# Fitting a minibinder to a STAS domain

How do you cover an oily patch of protein without stranding the charges around it? The site on this target, a STAS domain-containing protein from Streptosporangiaceae, poses that problem: leucine, methionine, valine and phenylalanine sit among aspartates and arginines. Our binder has 63 residues and meets the site with two helices and a C-terminal loop.

Target sequence: MIVITSRETGRGTTEIAVRGDLDSVAAGELRRVLLGAGPAAVELDLSQVEFLDCAGARTLLWADGHLRAMNGTLTVVRPSRLVMRMLRLVEFDRYLSIEKVVGAGSPAPGD

Starting binder: NSLSIKERFKEFEKIDYNLMKIYKEISEKLSEEEREILTEIYEKIMKILKKYYPEYFDPKYLD

The predicted pose of the binder on its target:
């Protein structure tokens, strides 16, 4: 069971959210979404991903290269501890731009 | 005779799919301690498999 949503922000980024398991089935859907998008700064939100297998991890690495070849970028945001553990296991974390949520810290006061 | 790189990648992905299927079917029934043990087992299996499928983990071979 997988849900992928995509939206454009007011700042020229594309936010893609994945819910469920990022496995070989989800990887196919994610590839399709990215192939239909033009060059973009993409934020891939994995906060609702419970599970990542090797096919999923490989697709993240593919997505990074695909977007870079089109002068875009991929940033993985809010991966769970289990997702990060799997990325480290396959050693793909060092090739990806991963933005971690700093504990319970708020954004810096805008004032 | 030797398998092509493409055939080896499919072979690896089938193995991983089956391992992950078992993991998913069991993990909701397990305690946190038992899930950690299962994850460690998966990691050890994957370390062995990386020796036999090194190209799968090499960004050079993504296409």

All structures and binding effects described here are computed predictions, not measurements. Each mutant is built from, and compared with, the best design so far, which we call the incumbent.

## 1. M20S

Q: What happens when M20S shortens a side chain in the binder's first helix?

A: The mutant ranks better and becomes the incumbent. The methionine lay against target F51 and D53, while serine touches only F51. Nearby, binder D16 gains contact with target D53 and a hydrogen bond to the backbone of target A55. Removing bulk may let the helix settle more closely.

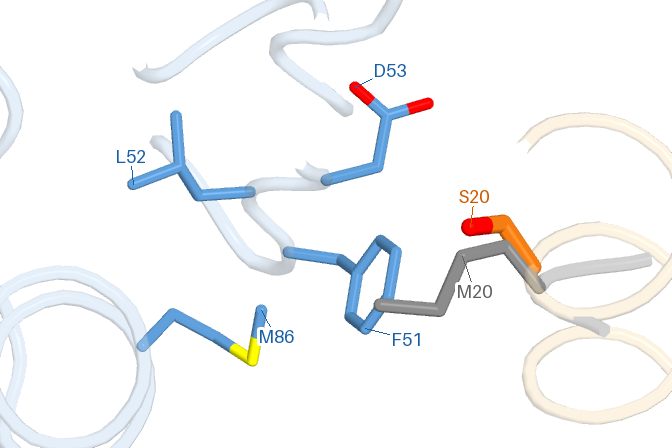
M20S near target F51, L52, D53 and M86, with the old side chain gray, the new one orange and target residues blue. Here and below, any dashes link polar atoms that lie close in one sampled model; the description keeps to bonds found in a majority of the models.

## 2. D16P

Q: How does D16P, a turn earlier in that helix, fare?

A: It ranks far worse and is dropped. The aspartate sat close to the like charge of target D53, but hydrogen-bonded to the backbone of target C54 and A55. Proline merely touches C54, and binder K24 loses target F51. The missing hydrogen bonds and proline's tendency to distort helices probably outweigh any relief from repulsion.

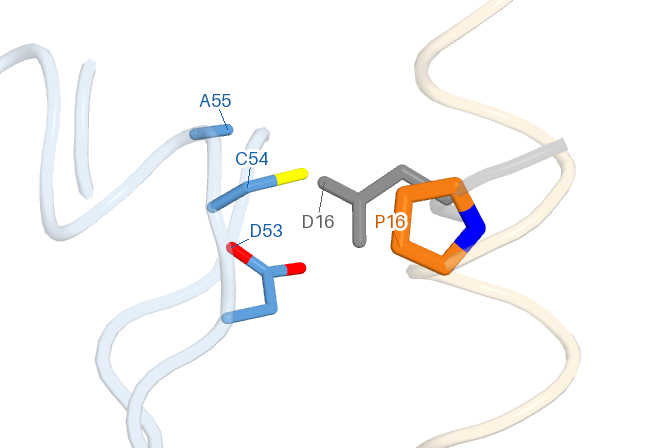
D16P beside target D53, C54 and A55.

## 3. Y17F/F57Y/P59A

Q: What does Y17F/F57Y/P59A, spanning the first helix and the loop, do?

A: This mutant ranks far worse, so the incumbent stays. Binder position 17 loses its faint contact with target S24. Y57 still meets target C54 and V90, but brings a hydroxyl to nonpolar surroundings. Binder P59 rested on target L61 and Y95, whereas alanine only grazes L61. This mutant alone cannot separate the effects.

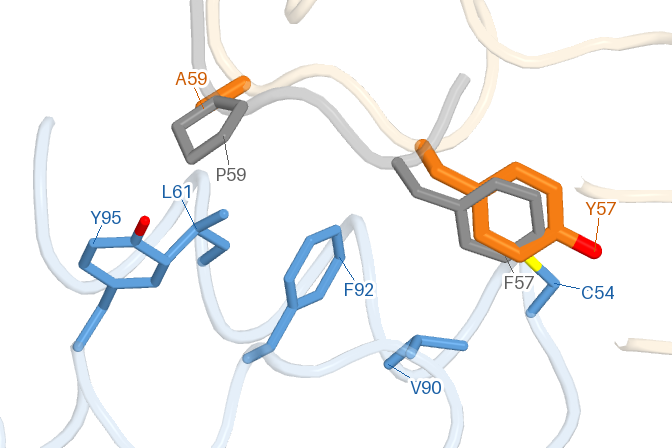
F57Y and P59A with target C54, L61, V90, F92 and Y95.

## 4. D63E

Q: What comes of lengthening the binder's last side chain with D63E?

A: The ranking hardly moves, and the swap is not kept. Aspartate brushed target R31, R58 and W62; glutamate brushes just the arginines. Both carry the same charge, and neither engages firmly.

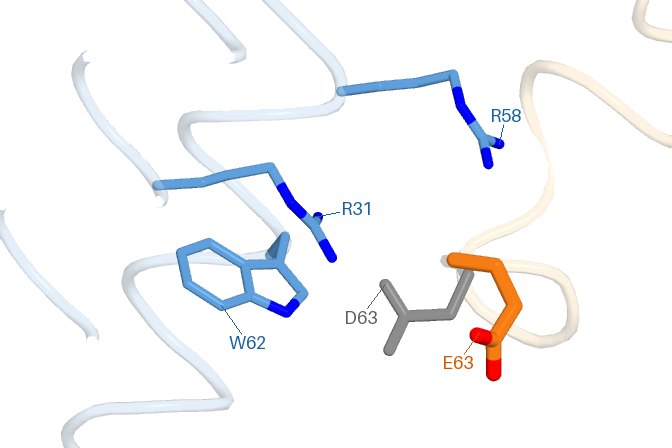
D63E near target R31, R58 and W62.

## 5. Y17F

Q: And Y17F on its own?

A: It ranks level with the incumbent, which stays. Either ring only skims target S24, so the hydroxyl appears dispensable. That points to F57Y, P59A or their combination as the likely trouble in mutant 3.

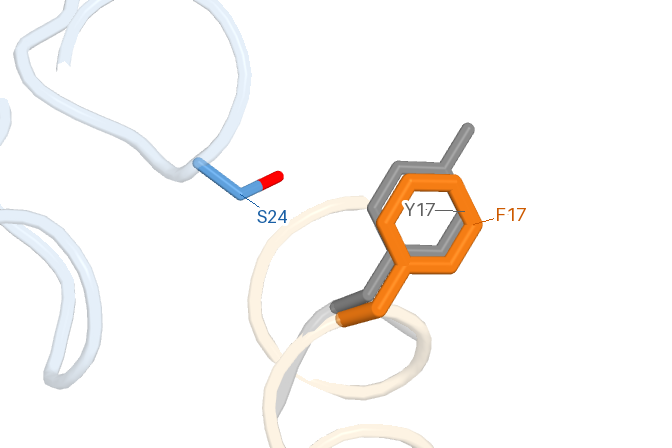
Y17F next to target S24.

## 6. M46V

Q: How does M46V, in the binder's second helix, compare?

A: Valine ranks better, giving a new incumbent. It keeps methionine's contacts with target C54 and L89. Elsewhere, binder S20 gains a hydrogen bond to target D53 and binder K50 reaches target V90, while binder T39 and K47 lose their contacts. A shorter, less flexible hydrophobic side chain may seat the helices more snugly.

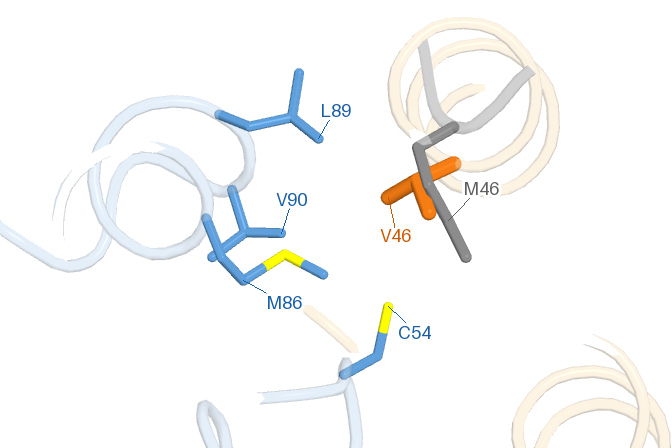
M46V among target C54, M86, L89 and V90.

## 7. D63F

Q: What if D63F puts a ring at the binder's C-terminus?

A: The result is a tie, and aspartate stays. In this incumbent, D63 forms a salt bridge with target R31; the mutant has a backbone hydrogen bond to it instead. With glutamate also neutral, this side chain seems to matter little.

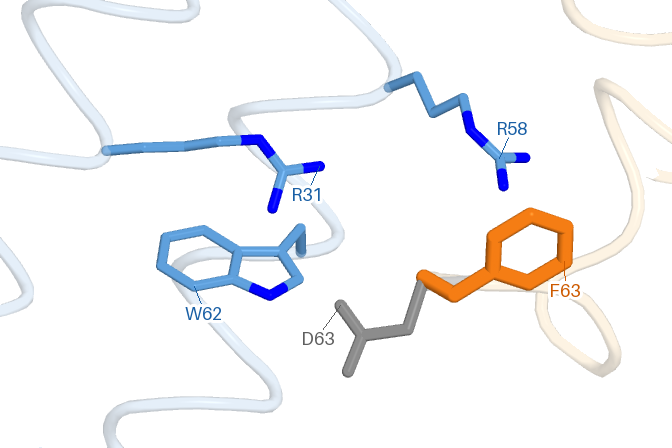
D63F near target R31, R58 and W62.

## 8. V46I

Q: What does one more carbon, through V46I, do in the second helix?

A: The mutant ranks about the same, so valine remains. Isoleucine touches the same target residues, C54 and L89, with small contact changes elsewhere. Both side chains are branched next to the backbone and shorter than methionine, which may be what this spot prefers.

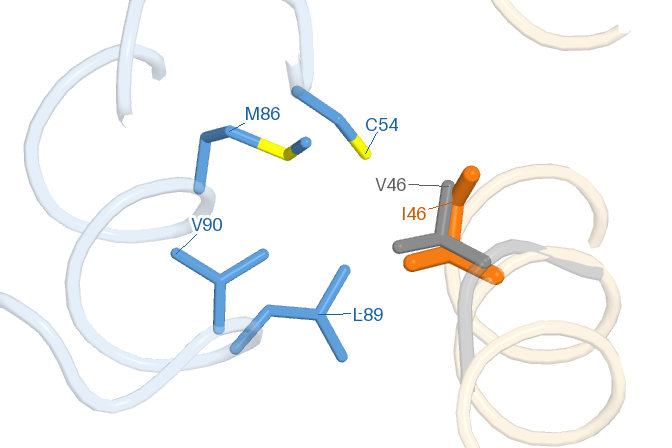
V46I among target C54, M86, L89 and V90.

## 9. E43I/P59M/Y61W

Q: Where does E43I/P59M/Y61W, in the second helix and loop, land?

A: It ranks worse and is set aside. Binder I43 keeps target L89 but cannot form glutamate's salt bridge with target R85, which binder E40 now pairs with. M59 touches target Y95 but loses target L61. Binder W61 lacks the tyrosine's backbone hydrogen bond to target R58, and binder L62 loses R58 too. A loosened loop is plausible, though no swap is isolated.

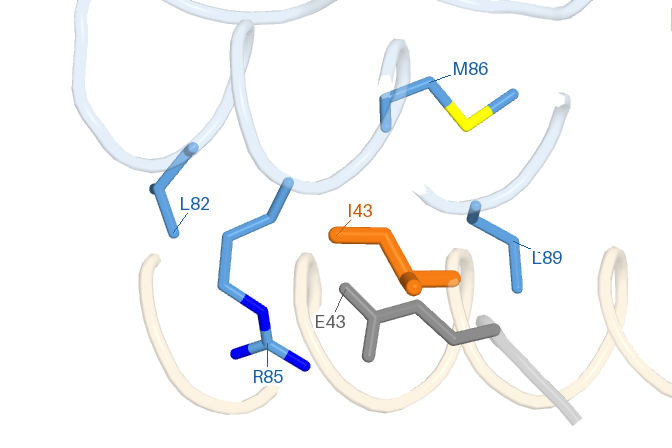
E43I with target L82, R85, M86 and L89.

## 10. Y56R

Q: How does the loop take a positive charge from Y56R?

A: The ranking is essentially unchanged, and tyrosine stays. Arginine gives up the ring's packing against target C54 and R58 and puts a like charge near R58. The backbone hydrogen bond to R58 survives, which may explain the tolerance.

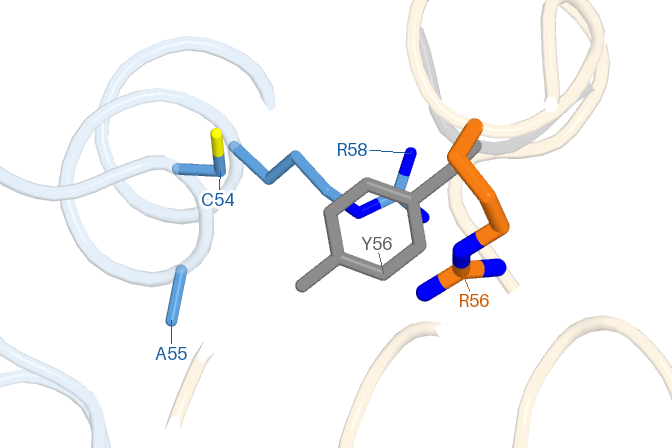
Y56R beside target C54, A55 and R58.

## 11. F12Y/E43K

Q: What follows from F12Y/E43K, one swap in each helix?

A: The pair ranks far worse and is discarded. Binder Y12 loses the phenylalanine's contact with target C54. Binder K43 still touches target L89, but the reversed charge cannot pair with target R85. The whole binder shifts, breaking the hydrogen bond from its S20 to target D53 and the salt bridge from its K24 to target D21. Either swap could be responsible.

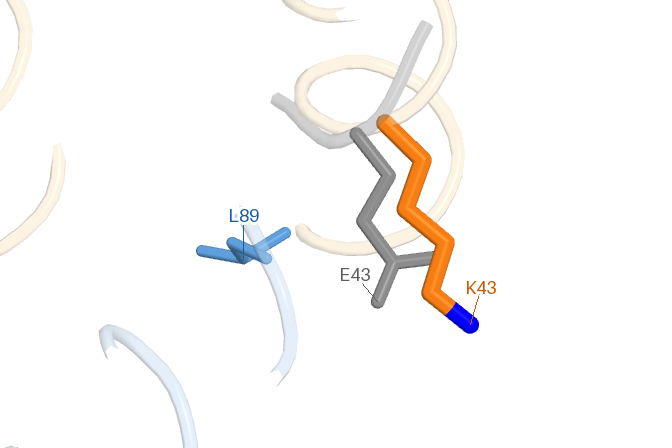
E43K near target L89, with the old binder laid onto the new pose.

## 12. F12M/K50I

Q: And F12M/K50I, again one swap in each helix?

A: This pair ranks better, and both swaps carry forward. Binder M12 makes only glancing contact with target C54, less than the ring did. Binder I50 gives up lysine's salt bridge with target E91 and lies against target L89 as well as V90. Covering that oily patch with a hydrophobic side chain may help, but neither swap is tested alone.

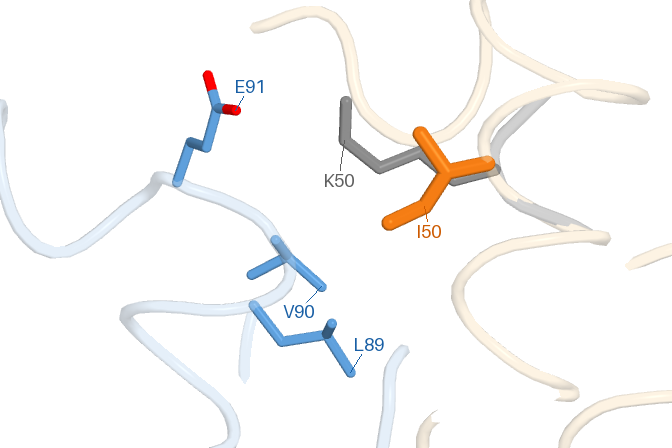
K50I with target L89, V90 and E91.

## 13. F9M/D16N/L62F

Q: What about F9M/D16N/L62F, in the first helix and loop?

A: The mutant ranks better and takes over as incumbent. Binder position 9 only brushes target R58 before and after. N16 removes the like charge beside target D53 and hydrogen-bonds to it, keeping the bond to target C54's backbone but not A55's. Binder F62 adds target W62 to leucine's contacts with target R58 and L61. Relieved repulsion and broader packing are both plausible, and the credit cannot be divided.

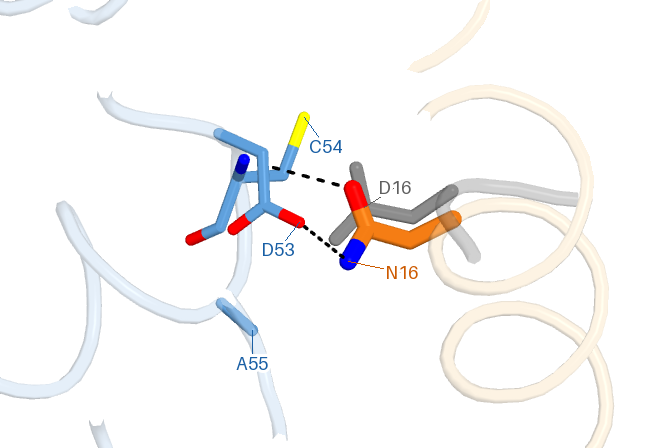
D16N beside target D53, C54 and A55.

## 14. E43F

Q: What does an aromatic ring in the second helix, E43F, bring?

A: It ranks on a par with the incumbent and is not adopted. Phenylalanine trades the salt bridge to target R85 for packing across target L82, R85 and M86, retaining L89. Binder E40 replaces E36 as a partner for R85. The bridge from position 43 is evidently replaceable, so its loss alone may not explain mutants 9 and 11.

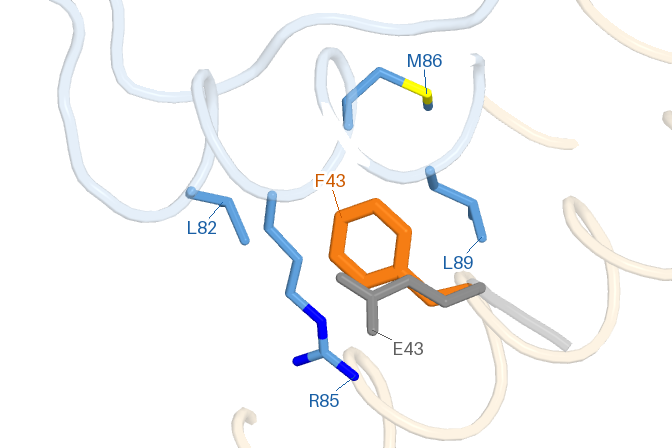
E43F with target L82, R85, M86 and L89.

## 15. E36A

Q: What happens when E36A trims a glutamate earlier in that helix?

A: The ranking holds steady, as does the incumbent. Alanine loses the salt bridge to target R85 and makes no lasting contact. Binder E43 is still available to that arginine, so E36 may be redundant.

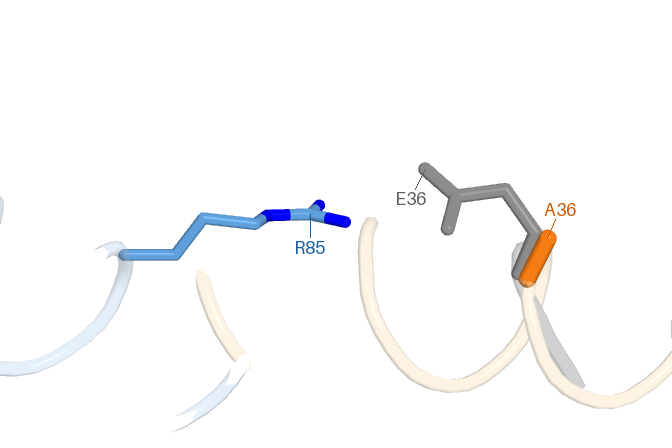
E36A near target R85.

## 16. Y56F

Q: How does Y56F, removing a hydroxyl from the loop, compare?

A: It ranks neither better nor worse, and tyrosine is retained. Phenylalanine preserves the packing against target C54 and R58 and adds target A55. The backbone hydrogen bond to R58 persists, as it did with arginine, suggesting that the backbone matters more here than the side chain.

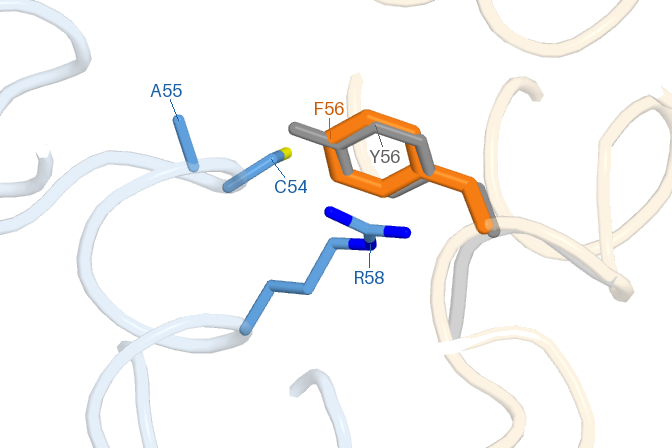
Y56F beside target C54, A55 and R58.

## What this target wants

The best design is mutant 13, carrying F9M/F12M/D16N/M20S/M46V/K50I/L62F. It ranks far better than the start, and its interface is predicted with confidence.

Final binder: NSLSIKERMKEMEKINYNLSKIYKEISEKLSEEEREILTEIYEKIVKILIKYYPEYFDPKYFD

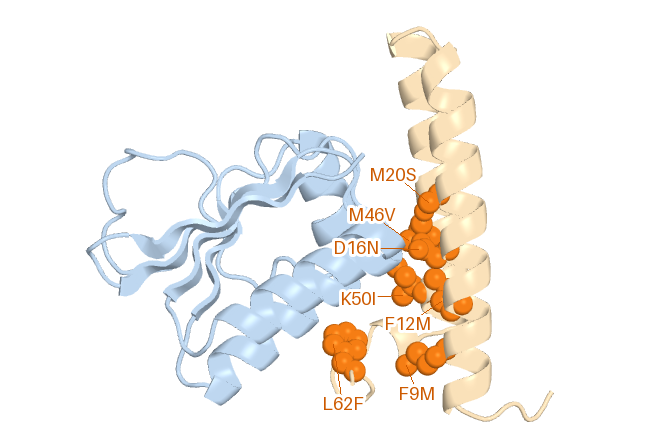
The final complex, with the target pale blue, the binder pale orange and side chains that differ from the start as orange spheres.

Along the first helix, the predictions favor compact, neutral hydrogen-bonding side chains facing target D53 and C54: serine at binder position 20 and, on less direct evidence, asparagine at 16. Binder Y23 and K24 cover target F51, with K24 also pairing with target D21 and D23.

Over target M86, L89 and V90, they favor branched hydrophobic residues: valine or isoleucine at binder position 46, and probably isoleucine at 50. In the loop, the best design sets F57 against target C54, V90 and F92, P59 against target L61, and F62 against target R58, L61 and W62, while position 56 holds R58 through a backbone hydrogen bond.

Binder positions 17, 36, 56 and 63 tolerate the swaps tried, and 43 accepts glutamate or phenylalanine. The clearest thing to avoid is proline at 16. The predictions also caution against replacing P59, adding a hydroxyl at 12 or 57, placing tryptophan at 61, or putting lysine at 43, although those swaps appear only in combinations.